The target was a PASTA domain-containing protein from Streptomyces.

Target sequence: MSEKDEPNEPLPVMSEKKSEAWARHFAASMARSARVMVDDSTERPKVQGCTGKNGETAGDGRFSMDYAVRAPLPVADHATAVGRVREALEERGYEITGYQELQGDEPSVILEAVSRKDGFSVAVEGLPSSESLLFSVSTPCLLPPGAKQEKV

Starting binder sequence: MEDLVDILKKNPKLYFDFRRLYRRFMYSDDDELSKKYFKELKKKAYKLAKNHPYYYNLLKHYDEYYDDDDNEEYREAQLDVFHQIAQAPR

Here is the predicted structure of the unmutated complex.
């Protein structure tokens, strides 16, 4: 189990704008490791409310940031580029929580990792149909500055 | 009853596939792929939630309340459930 009452533990404090900036910088770092150039026109920040393990909600404005951006890359290079990101993440202490090279109808290379220290989750995924990599960053549940954290 | 995180950890392959499809759905520009991914996400969500009464009943409730898969309120309600599953701590 999460050995603590996670919804009621102190949440990290960060504004939406700071969380987006942080996520954007991390995605850019992964793209540098992959030796690809992000296409800024494809960036998609998205804010979502946090829920507890069984759907519990709070009225304190807690949220998570989901950020994604794509970078052009021929399909033949996807596995090598994702491998570079994997090595960089492992060097930074991230735990690889998923890796697959899918074959068949939708061939793809997928990497997922988490930071157990910070709670951040990242993914890199080859998108064969658009000949690109998708970089995704998700923050943990965050409390806006000035909000009073509620119990749930 | 097991909480959602415990259930998801027991099905790591299915949960990994769910998270992958969720990202593709959320960031896809293609309407036909989005419809395909939505159908697959729903199927996997039912499998992941079958032993979690709260989430299973939410999925069923929205399917029973709405009779049109193209209904925008239906899609948003189901997407909220998919998001909660996808963002559960690992």
């Amino acid at each position: 189990m999460s050995e603590k009452d996670e919804p009621n533990e102190p949440l990290p404090v960060m504004s939406e704008k700071k969380s987006e900036a942080w996520a954007r910088h991390f995605a850019a770092s992964m793209a540098r490791s992959a030796r690809v150039m992000v296409d800024d026109s494809t960036e998609r920040p998205k804010v979502q409310g946090c829920t507890g393990k069984n759907g519990e909600t709070a009225g304190d404005g807690r949220f998570s940031m989901d950020y994604a951006v794509r970078a052009p890359l021929p399909v033949a290079d996807h596995a090598t580029a994702v491998g570079r990101v994997r090595e960089a993440l492992e060097e930074r202490g991230y735990e690889i929580t998923g890796y697959q090279e899918l074959q068949g109808d939708e061939p793809s290379v997928i990497l997922e990792a988490v930071s157990r220290k910070d709670g951040f989750s990242v993914a890199v995924e080859g998108l064969p149909s658009s000949e690109s990599l998708l970089f995704s960053v998700s923050t943990p549940c965050l409390l806006p500055p000035g909000a009073k954290q509620e119990k749930v | 009853m097991e909480d959602l995180v415990d259930i998801l950890k027991k099905n790591p392959k299915l949960y990994f596939d769910f998270r992958r499809l969720y990202r593709r759905f959320m960031y896809s520009d293609d309407d036909e792929l989005s419809k395909k991914y939505f159908k697959e996400l729903k199927k996997k969500a039912y499998k992941l939630a079958k032993n979690h009464p709260y989430y299973y009943n939410l999925l069923k409730h929205y399917d029973e309340y709405y009779d049109d898969d193209d209904n925008e309120e239906y899609r948003e309600a189901q997407l909220d459930v998919f998001h909660q599953i996808a963002q559960a701590p690992r």

All structures and binding effects below were predicted computationally, and none is an experimental finding.

## Mutant 1: Y27->F

Y27, in binder helix 2, rested against target R44, A68 and L134. With Y27->F present, the binder's predicted hold on the target stayed about the same. F27 touched the same residues, suggesting that the hydroxyl was dispensable, although binder D29 lost its salt bridge to target R44. The starting design remained the current lead.

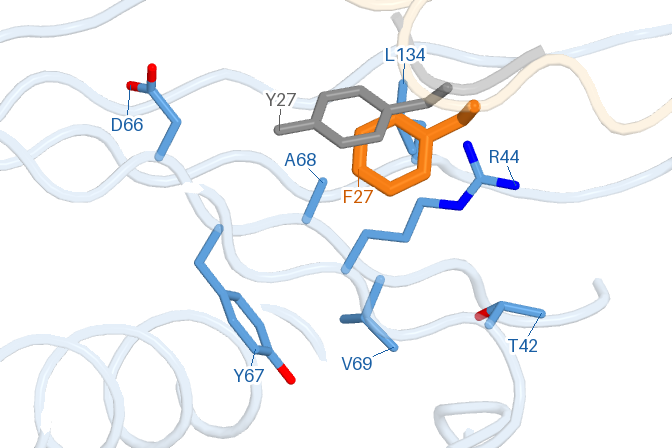
Y27->F near target R44, A68 and L134, with the old side chain gray, the new one orange and target residues blue. Dashes in these pictures mark polar contacts in a single prediction; some don't hold up in repeat predictions, and the text doesn't count them.

## Mutant 2: D17->L

D17, in binder helix 2, only grazed target Q100. Carrying D17->L, the binder was predicted to bind more weakly than the current lead. L17 found no stable partner, so it probably added exposed hydrophobic surface with nothing to bury it. The substitution was dropped.

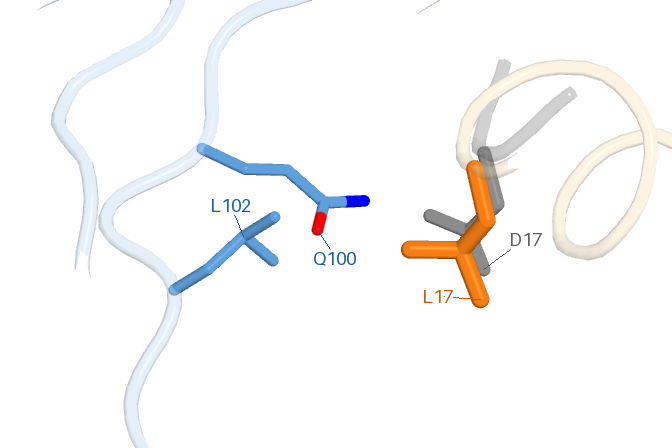
D17->L near target Q100 and L102.

## Mutant 3: Y27->F, Y54->I, Q87->M

Binder Y27 lay against target R44, A68 and L134, Y54 (helix 4) touched target N54, and Q87 (helix 5) had no lasting contact. Introducing the three substitutions increased predicted affinity, and this mutant became the current lead.

F27 met target R44, D66, Y67 and A68, I54 stayed against N54, and M87 reached S138. Binder D80 and Q84 also gained hydrogen bonds to the target, while R24 and H52 lost some. Because Y27->F alone had been neutral, the gain probably required at least one of the other substitutions.

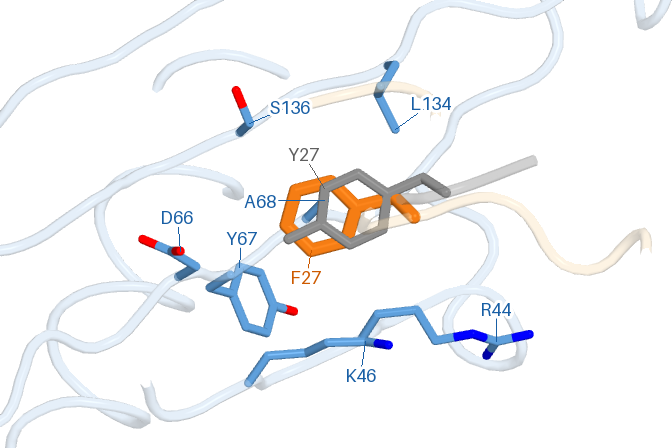
Y27->F near target R44, D66, Y67 and A68.

## Mutant 4: R19->A, Y55->W, D80->E

Binder R19 (helix 2) formed a salt bridge with target E112. Y55 (helix 4) touched target N54 and hydrogen-bonded to the K53 backbone, and D80 (helix 5) bonded to the G49 backbone. The predicted effect of the three substitutions was much weaker binding.

No reliable bound arrangement emerged, so new contacts could not be assessed. Alanine could not have preserved the salt bridge, but the larger residues at 55 and 80 may also have interfered. None was retained.

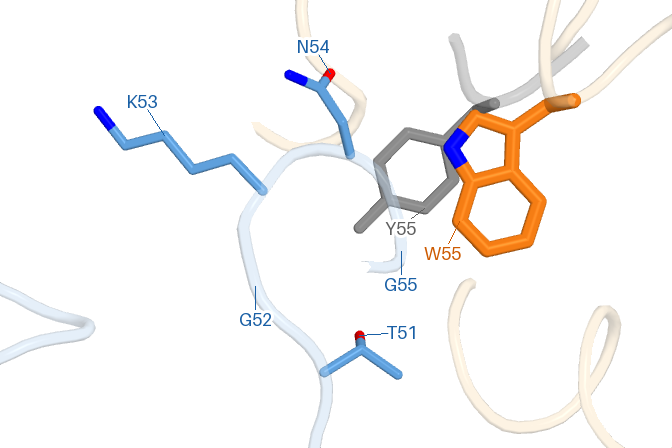
Y55->W near target K53, N54 and G55.

## Mutant 5: R20->H, L21->F

In binder helix 2, R20 lay against target L102, I110 and E125, whereas L21 made no persistent contact. When both substitutions were introduced, predicted binding improved, giving a new current lead.

H20 stayed against L102 and I110 and hydrogen-bonded to E125, while F21 remained off the target. Binder R24 gained contacts with target S108, G126 and L127. A compact ring may have suited the hydrophobic L102/I110 patch better than arginine, although the two substitutions were not separated.

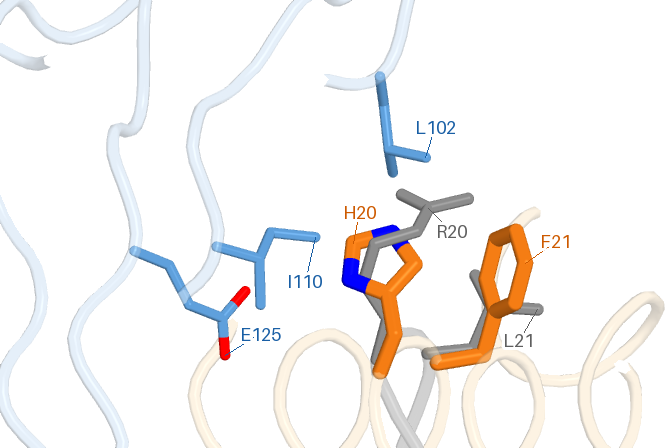
R20->H and L21->F, with target L102, I110 and E125.

## Mutant 6: Y22->F, L79->E

Binder Y22 (helix 2) hydrogen-bonded to target D66, and L79 (helix 5) brushed target Q48. With both substitutions present, the modelled grip on the target loosened sharply.

F22, lacking the hydroxyl, lost its contact. E79 formed a salt bridge with target K46, but binder D80 came away from target G49. The new charge pair apparently did not offset these losses, and either substitution could have been responsible. Both were discarded.

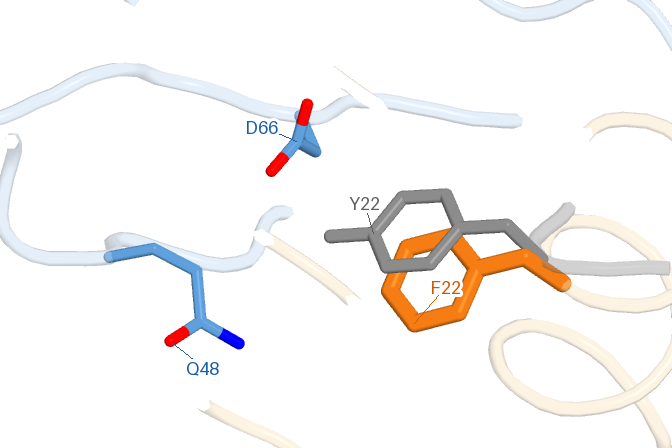
Y22->F near target Q48 and D66.

## Mutant 7: S28->A, Y65->K

S28, in the loop after binder helix 2, lightly touched target R70, and Y65 (helix 4) had no regular target contact. Carrying both substitutions, the binder was predicted to bind more strongly, and it became the current lead.

The A28 backbone hydrogen-bonded to target R44, perhaps because the loop settled differently. K65 stayed clear of the target, and binder Q84 and R90 lost hydrogen bonds to target T51 and S121, respectively. The contacts did not clearly explain the gain or assign it to either substitution.

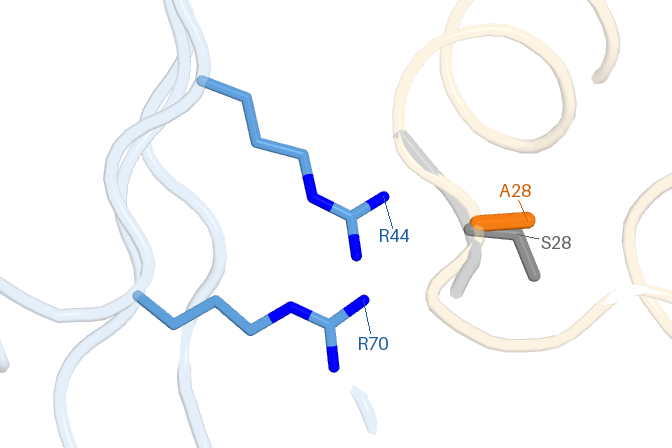
S28->A near target R44 and R70.

## Mutant 8: F16->Y, Y37->H

Binder F16 (helix 2) covered target G98, Q100, I110 and E112, while Y37 (helix 3) skimmed target E106. Introducing the two substitutions greatly decreased computed affinity.

Y16 retained Q100 and E112 but lost G98 and I110, and H37 made no lasting contact. The added hydroxyl may have displaced the ring from a closely fitting site, although an effect of Y37->H could not be excluded. The current lead was kept.

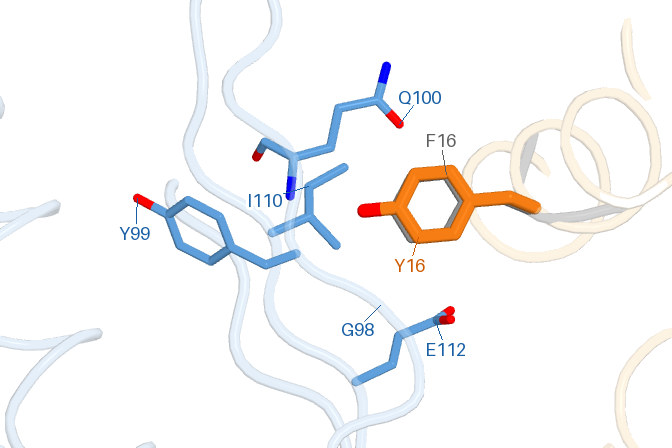
F16->Y near target G98, Q100, I110 and E112.

## Mutant 9: K9->Y, F16->Y, D29->S

Binder K9 (helix 1) had no stable target contact, F16 occupied the site by target G98 and I110, and loop residue D29 formed a salt bridge with target R70. The expected effect of the three substitutions was far weaker binding.

The complex could not be modelled with confidence. This second loss involving Y16 was consistent with a preference for phenylalanine, but removal of the D29 charge or the change at K9 may have contributed. All three were dropped.

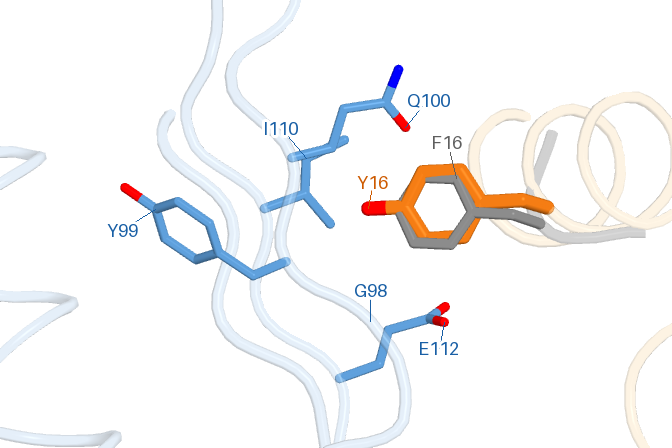
F16->Y near target G98, Y99, Q100, I110 and E112.

## Mutant 10: R19->L, Y55->I

Binder R19 paired with target E112, and Y55 lay along target K53 and N54, hydrogen-bonding to the K53 backbone. When both were replaced, predicted binding weakened greatly.

L19 touched E112 but could not complement its charge, and I55 lost contact with the target loop. Binder Y22 and D80 also lost their hydrogen bonds, although R90 gained a salt bridge to target D66. Both substitutions removed polar anchors, so either could have mattered, and neither was kept.

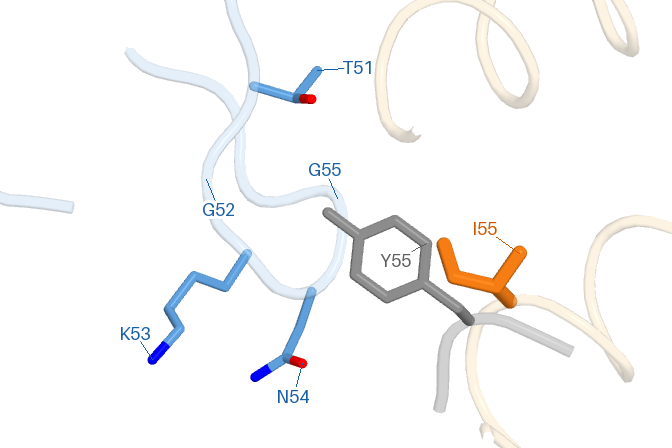
Y55->I near target K53, N54 and G55.

## Mutant 11: R19->M

This mutant changed only binder R19, the salt-bridge partner of target E112. With R19->M present, the predicted hold on the target loosened markedly.

M19 made only glancing contact with E112, and binder Y55 no longer rested against target K53 and N54. A long, neutral side chain was evidently insufficient. Together with the alanine and leucine mutants, this pointed to a need for the positive charge, and R19 was retained.

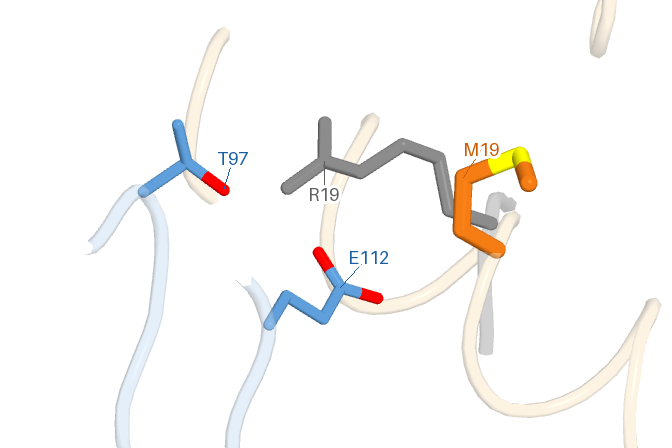
R19->M near target T97 and E112.

## Mutant 12: I54->L, D80->E

Binder I54 touched target N54, and D80 sat against target G49, hydrogen-bonded to its backbone. Carrying both substitutions, the binder was predicted to be weaker than the current lead.

L54 preserved the N54 contact, but E80 only brushed target G49, T51 and T57, and binder H83 lost its hydrogen bond to target D66. Glutamate may have been too long to bond with G49, though its effect was not isolated. The pair was discarded.

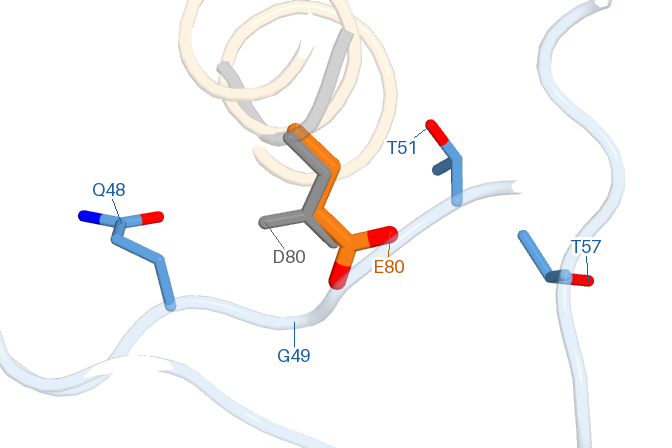
D80->E near target Q48, G49, T51 and T57.

## Mutant 13: K9->M, L58->S

Binder K9 made no persistent target contact, and L58 (helix 4) lay at the edge of target N54 and G55. Introducing the two substitutions sharply decreased predicted affinity.

Neither new residue engaged the target, and binder M26 and F27 lost contacts with target K46. Leucine may have supported the binder's own packing in a way that small, polar serine could not, but K9->M may have shared responsibility. Neither was carried forward.

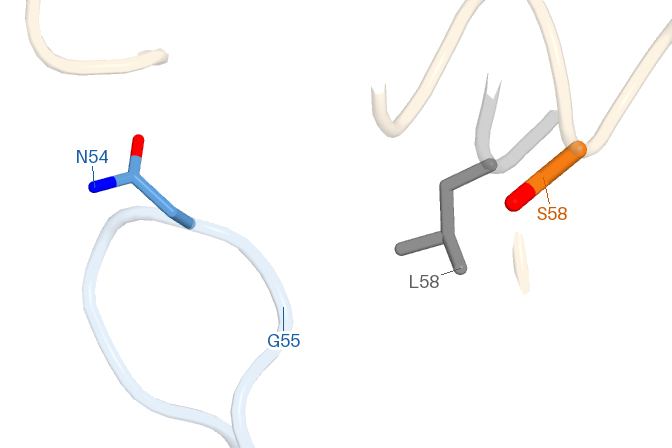
L58->S near target N54 and G55.

## Mutant 14: H20->F

In the current lead, binder H20 rested against target L102 and I110. The predicted effect of H20->F was stronger binding, and this mutant became the current lead.

F20 touched the same residues, with no contacts gained or lost elsewhere. The improvement probably came from placing a larger, nonpolar ring against these aliphatic side chains.

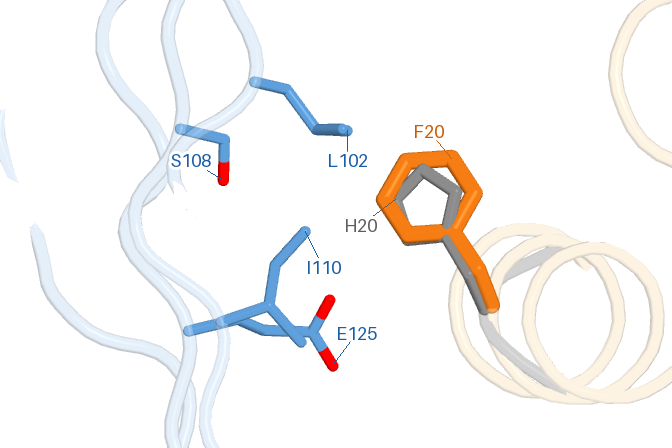
H20->F near target L102, I110 and E125.

## Mutant 15: L58->Y

Binder L58 sat against target G55. When L58->Y was introduced, modelled binding became much weaker.

Y58 held no steady contact, binder Y55 shifted its hydrogen bond from the target K53 backbone to G55, and A28 lost its bond to target R44. Alongside the serine mutant, this suggested that the position suited a medium-sized aliphatic residue. L58 was retained.

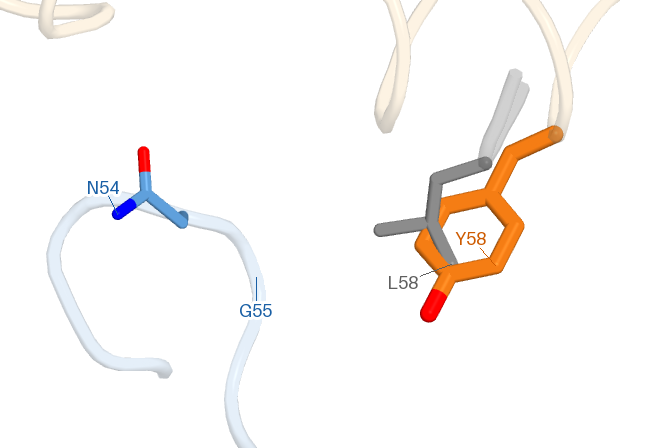
L58->Y near target N54 and G55.

## Final design and target preferences

Mutant 14 was the best design overall and was predicted to bind far better than the start, with a confidently modelled interface. It carried R20->F, L21->F, Y27->F, S28->A, Y54->I, Y65->K and Q87->M.

Final binder sequence: MEDLVDILKKNPKLYFDFRFFYRRFMFADDDELSKKYFKELKKKAYKLAKNHPIYYNLLKHYDEKYDDDDNEEYREAQLDVFHQIAMAPR

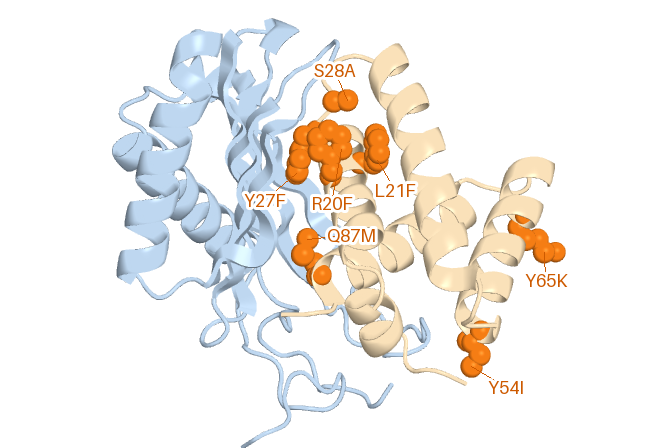
The final complex, with the target pale blue, the binder pale orange and side chains that differ from the start shown as orange spheres.

The predictions favored a binder whose helix 2 laid nonpolar rings across the target's strands: F16 over G98 and I110, F20 over L102 and I110, and F27 (or, in the starting design, tyrosine) near R44 and A68. They also favored complementary charges, most clearly binder R19 against target E112. Binder R23 and R24 paired with the acidic E112/E125 patch, although they were never varied, and D29 paired with target R70.

Elsewhere, the favored designs kept binder Y22 bonded to target D66, Y55 and L58 along the K53–G55 loop, the short D80 at the G49 backbone, and M87 against S138.

Single substitutions argued against methionine at binder position 19, leucine at 17 and tyrosine at 58. Evidence from combined substitutions, which was less certain, also disfavored other neutral residues at 19, adding a hydroxyl at 16, removing one at 22, losing the charge at 29, replacing Y55, shrinking L58 and lengthening D80.